Binder variants against a bacterial DUF5659 domain-containing protein

The target is a bacterial DUF5659 domain-containing protein, with the sequence: MENKNHTPEDYKYIPLDDPAFVFTTYDLGCSAALLCGGFELLSLNKENPHKSLFVFRRADGIDDVVDLYWSDRLEVKARSFFDSIKALKNRLYSSD

The starting minibinder has the sequence: SAEDAADDRFVVPVRTFLREFRRFSRIIKRLLGAPVPPEEEEDDDYKTDNPALEEAIFELHLRYLRAKNQ

All complexes are computer models, and all binding outcomes are predicted from them rather than measured.

The first variant carries R15L in helix 2 of the binder, where the arginine lies against target Y69 and W70 and hydrogen bonds to the W70 backbone. Predicted binding is essentially unchanged, and the starting design remains the baseline. Leucine loses that bond but still touches both aromatic residues, and its backbone bonds to target D72, which may compensate.

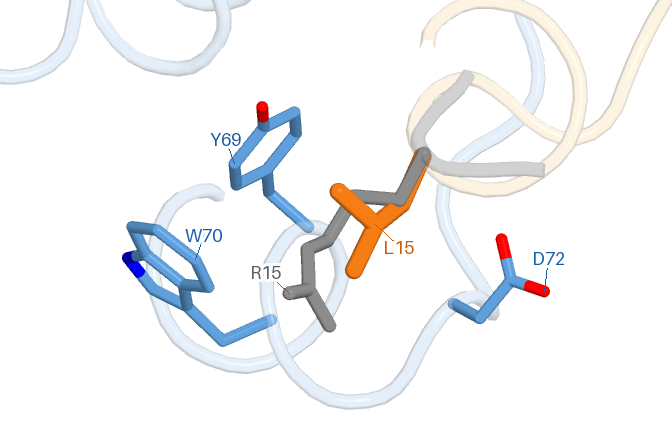
R15L beside target Y69, W70 and D72, with the old side chain in gray, the new one in orange and target residues in blue. Only one of the repeated predictions is pictured each time, with dashes for its possible hydrogen bonds; only those that persist from model to model count as bonds in the text.

In helix 1, D8E lengthens an acidic side chain that rests against target R79. The variant ranks about level with the baseline and is not kept. The glutamate only grazes target K77, suggesting that the contact with R79 contributes little.

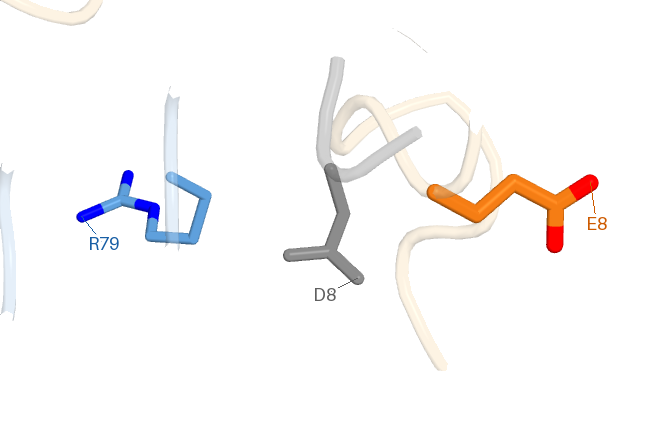
D8E with target R79.

D49K reverses the charge of a binder loop residue that just brushes target Y93. Computed binding stays much the same. The lysine finds no lasting partner on the target, which probably explains why the charge reversal matters so little.

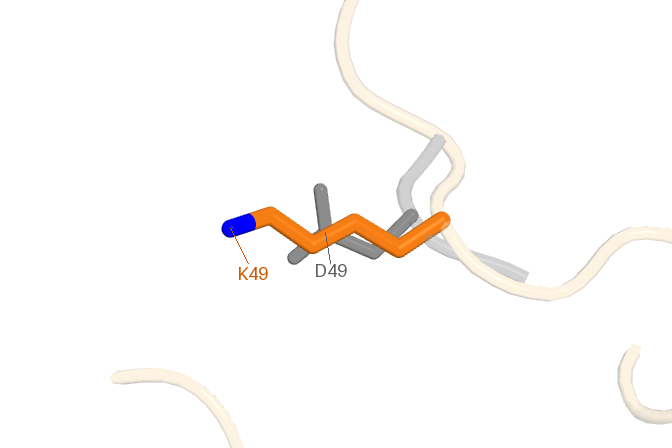
D49K, with no target residue near enough to be drawn.

F17M replaces a helix 2 phenylalanine that sits against target F81. Predicted binding is reduced. Methionine reaches target A78, F81 and F82, while the backbone of binder K47 loses its hydrogen bond to target Y93. Despite its wider reach, a flexible chain may fit this aromatic surface less well than a flat, rigid ring.

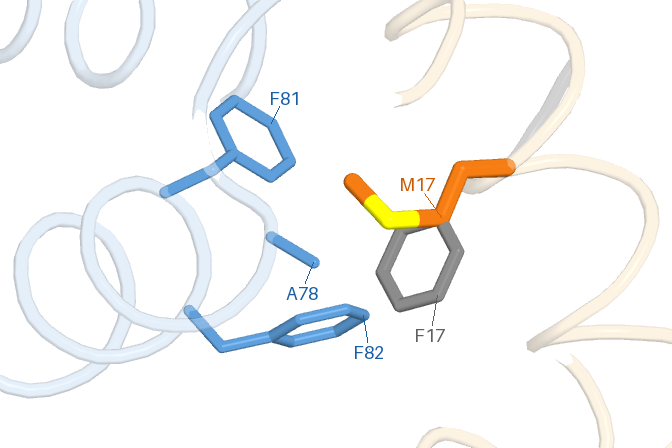
F17M with target A78, F81 and F82.

V14A shortens a helix 2 residue that nestles among target Y69, L74, V76 and F81 and shares a backbone hydrogen bond with L74. Computed binding goes up sharply, and this variant becomes the baseline. Alanine keeps the backbone bond and all the packing except that against L74. In addition, binder R15 gains a salt bridge to target D72, and binder L18 meets target I85. The smaller side chain likely lets the helix settle more favorably against the target.

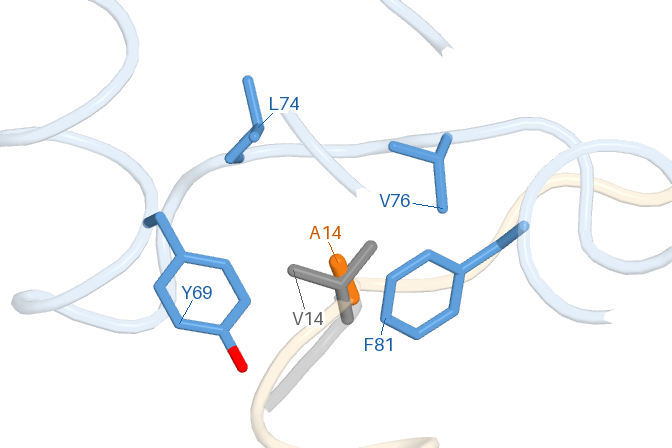
V14A among target Y69, L74, V76 and F81.

On this new baseline, F58V removes a helix 3 ring that spans target A78, R79 and F82. The variant is predicted to bind more weakly. Of these residues, valine reaches only F82, and an added contact between binder V11 and target V76 does not offset the change. Valine appears too short to cover this face of the target helix.

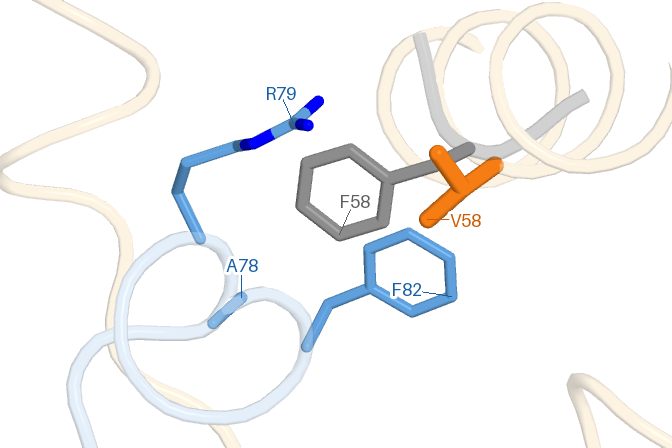
F58V with target A78, R79 and F82.

D49Y puts an aromatic ring in the binder loop, where the aspartate now has no stable contact with the target. Predicted binding is improved, and the mutation joins V14A in the baseline. The tyrosine lies against target K89 and Y93, while binder K47 no longer rests on Y93. Elsewhere, binder F17 meets target A78, the backbone of binder E42 bonds to target K89, and binder D43 comes near the similarly charged target D27. The gain plausibly comes from the ring supplying packing that neither aspartate nor lysine provides.

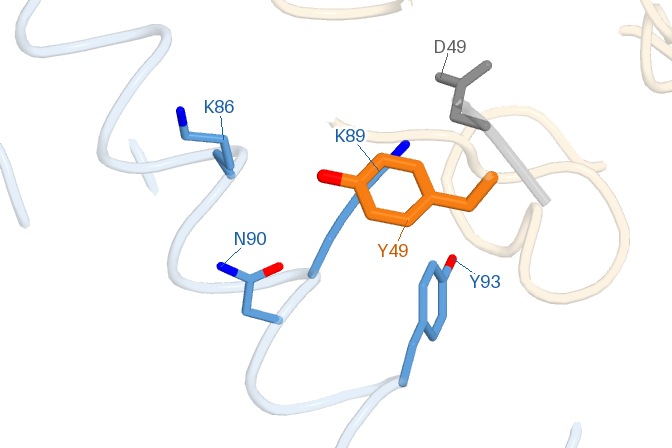
D49Y with target K86, K89, N90 and Y93.

F10Y adds a hydroxyl to a binder loop residue whose backbone hydrogen bonds to that of target A78. There is no appreciable change in computed binding. The same bond persists, as expected for an interaction that does not involve the side chain.

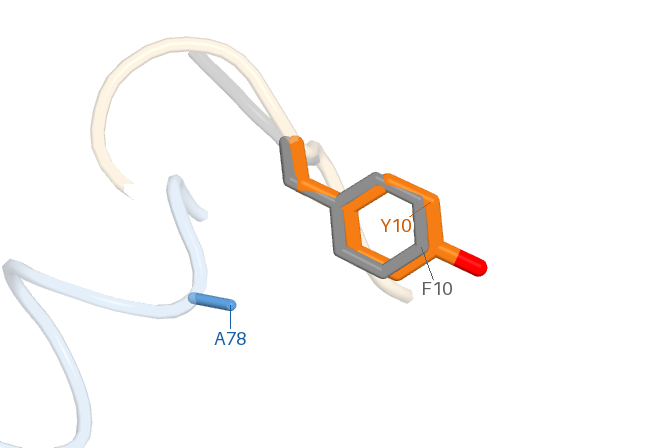
F10Y with target A78.

F17I places a branched aliphatic residue in helix 2, where the baseline phenylalanine touches target A78 and F81. Predicted binding falls steeply. Isoleucine contacts target F81 and F82 instead, and binder E42 and D45 lose their bonds to target K89. New links from binder Y49 to target N90 and from binder E54 to target K89 do not make up the deficit. Together with F17M, this suggests that the shape of the phenylalanine ring helps seat the binder.

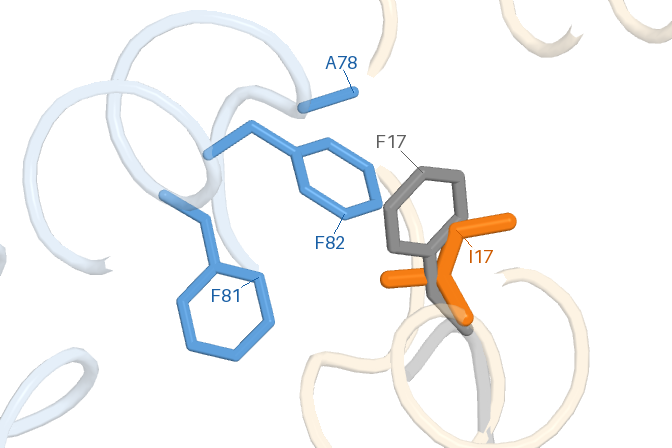
F17I with target A78, F81 and F82.

D45L removes the charge from a binder loop residue that forms a salt bridge with target K89 and hydrogen bonds to target Y93 through both backbone and side chain. This variant ranks lower than the baseline. Leucine lies against both residues but keeps only the backbone bond. Several other contacts shift, including the loss of the bond between binder E42 and target K89. Nonpolar packing seems a poor substitute for the polar interactions of the carboxylate.

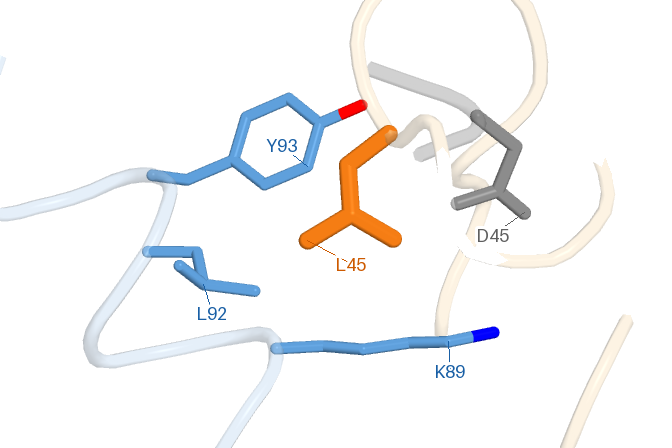
D45L with target K89, L92 and Y93.

In helix 3, E54D shortens an acidic residue that leans on target F82. Computed binding holds about steady. Aspartate keeps that contact and forms a salt bridge with target K89, while binder Y49 bonds to target N90. These gains may be balanced by losses, since binder F17 leaves target A78 and binder E42 no longer bonds to K89.

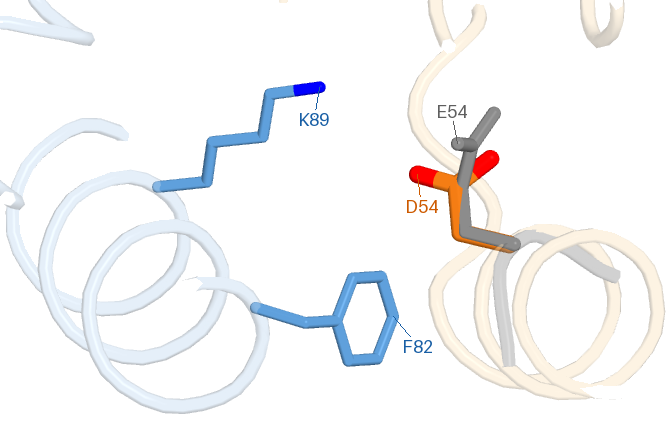
E54D with target F82 and K89.

F10V takes the ring away from the binder loop residue that pairs with the backbone of target A78. The variant ranks alongside the baseline. Valine preserves the backbone bond and adds packing against A78. Binder D7 gains a salt bridge to target R79, and binder E42 loses its bond to target K89. As with F10Y, the main chain appears to be what counts here.

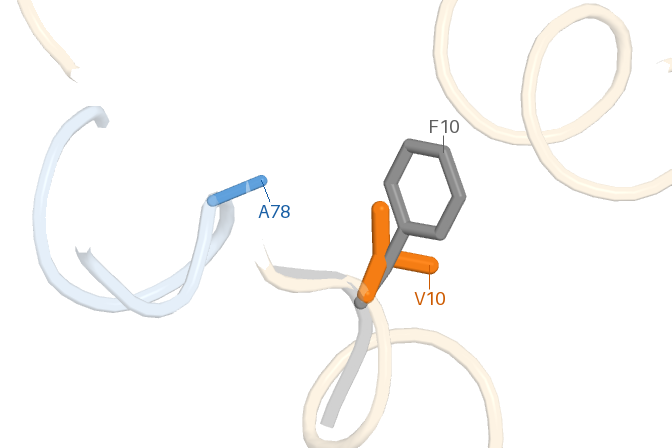
F10V with target A78.

D8E is now tested with V14A and D49Y present, a setting in which the aspartate only skims target K77. Predicted binding is again essentially unchanged. This time the glutamate rests on target R79, and binder F17 loses contact with target A78. Neither gaining nor losing the R79 contact shifts the ranking, so position 8 is probably peripheral.

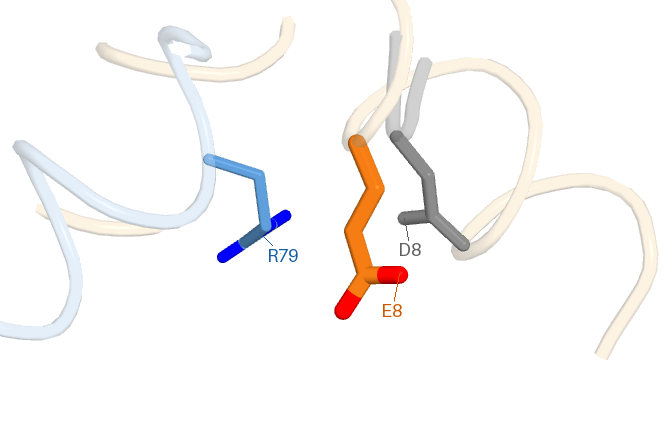
D8E beside target R79.

E54Y introduces a large aromatic side chain in place of the helix 3 glutamate that touches target F82. Computed binding goes down. Tyrosine spreads over target F82, I85, K86 and K89, and binder F17 comes away from target A78, although that also happens in neutral variants. The contacts alone do not explain the decline. One possibility is that the bulky ring crowds the interface.

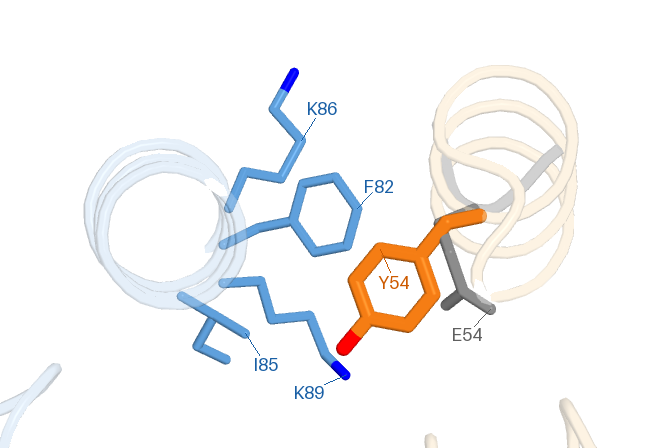
E54Y with target F82, I85, K86 and K89.

D45M substitutes a flexible, nonpolar chain for the binder loop aspartate that bonds to target K89 and Y93. The model predicts weaker binding. Methionine makes only glancing contact with Y93, the salt bridge and hydrogen bonds disappear, and binder E42 loses its bond to K89. As with leucine, the missing carboxylate is the likely cause.

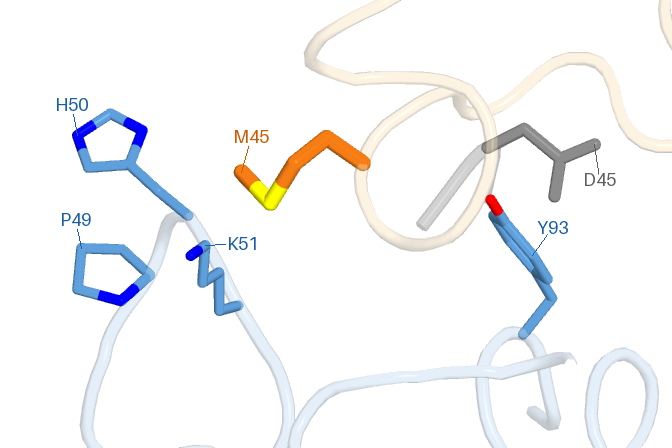
D45M, with the old binder overlaid on the new pose, near target P49, H50, K51 and Y93.

E55D shortens a helix 3 glutamate that forms salt bridges with target R79 and K86 while lying near the acidic target D83. The ranking hardly moves. Aspartate keeps the bridge to K86 but not to R79, which pairs with binder D7 instead. Binder E42 and E54 also lose their respective contacts with target K89 and F82. The new pairing and reduced repulsion from D83 may offset these losses.

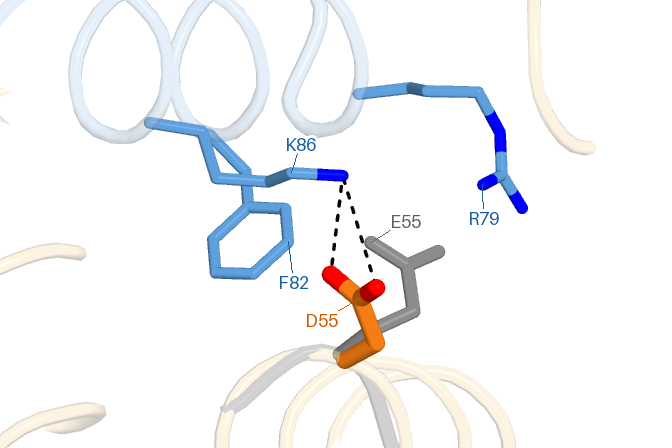
E55D with target R79, F82 and K86.

E54A trims the binder glutamate beside target F82 to a methyl side chain. Predicted binding is comparable to that of the baseline. Alanine still touches F82, and the rest of the interface is undisturbed. With aspartate and alanine tolerated but tyrosine disfavored, limited bulk seems to matter more here than charge.

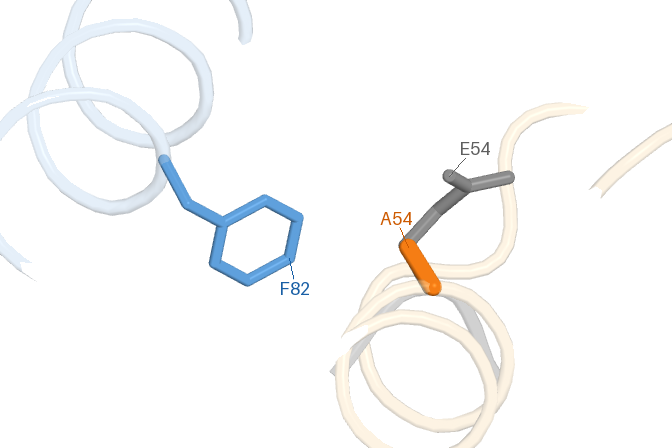
E54A with target F82.

V11S puts a small polar residue in the binder's strand, where valine lies against target E75. Computed binding is about the same, and the baseline stands. Serine gives up that packing and hydrogen bonds to target K77, apparently an even trade.

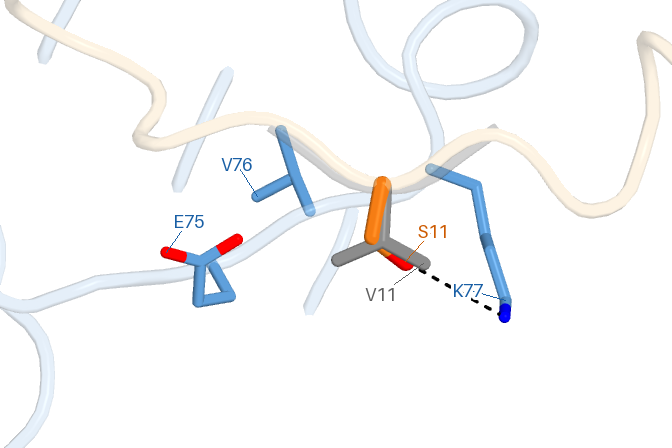
V11S with target E75, V76 and K77.

The best design overall combines V14A and D49Y. It ranks far higher than the starting design, and its interface is predicted with confidence.

Its sequence is: SAEDAADDRFVVPARTFLREFRRFSRIIKRLLGAPVPPEEEEDDDYKTYNPALEEAIFELHLRYLRAKNQ

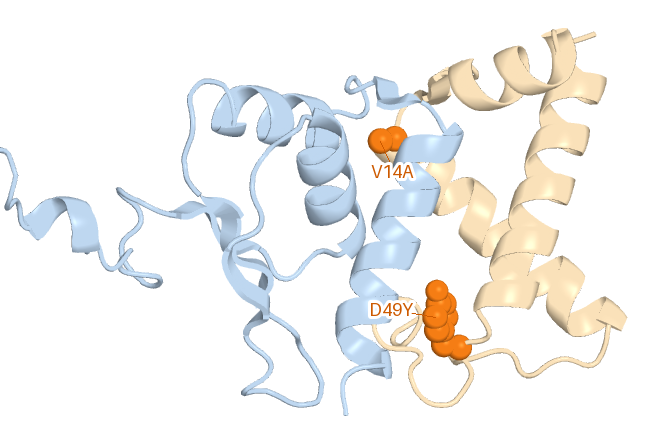
The final complex, with the target in pale blue, the binder in pale orange and the side chains changed by V14A and D49Y as orange spheres.

The predictions favor a binder that covers the target's hydrophobic surface at A78, F81, F82 and I85, here using binder F17, L18, F21 and F58. Phenylalanine is preferred over methionine and especially isoleucine at position 17, and over valine at 58, while 18 and 21 are untested. Alongside this patch, the backbones of binder residues 10, 12 and 14 hydrogen bond to target A78, V76 and L74. Position 14 is best kept small, with alanine strongly favored over valine.

Around target K89 and Y93, the models favor a binder loop with aspartate at 45 for the salt bridge and hydrogen bonding, and tyrosine at 49 for packing. Binder R15 and E55 complement nearby target charges, though positions 8, 10, 11, 15 and 55 all tolerate the substitutions tried. The changes to avoid, according to the predictions, are losing the rings at 17 and 58, making 45 nonpolar, and placing a bulky ring at 54, even when the replacement touches more of the target.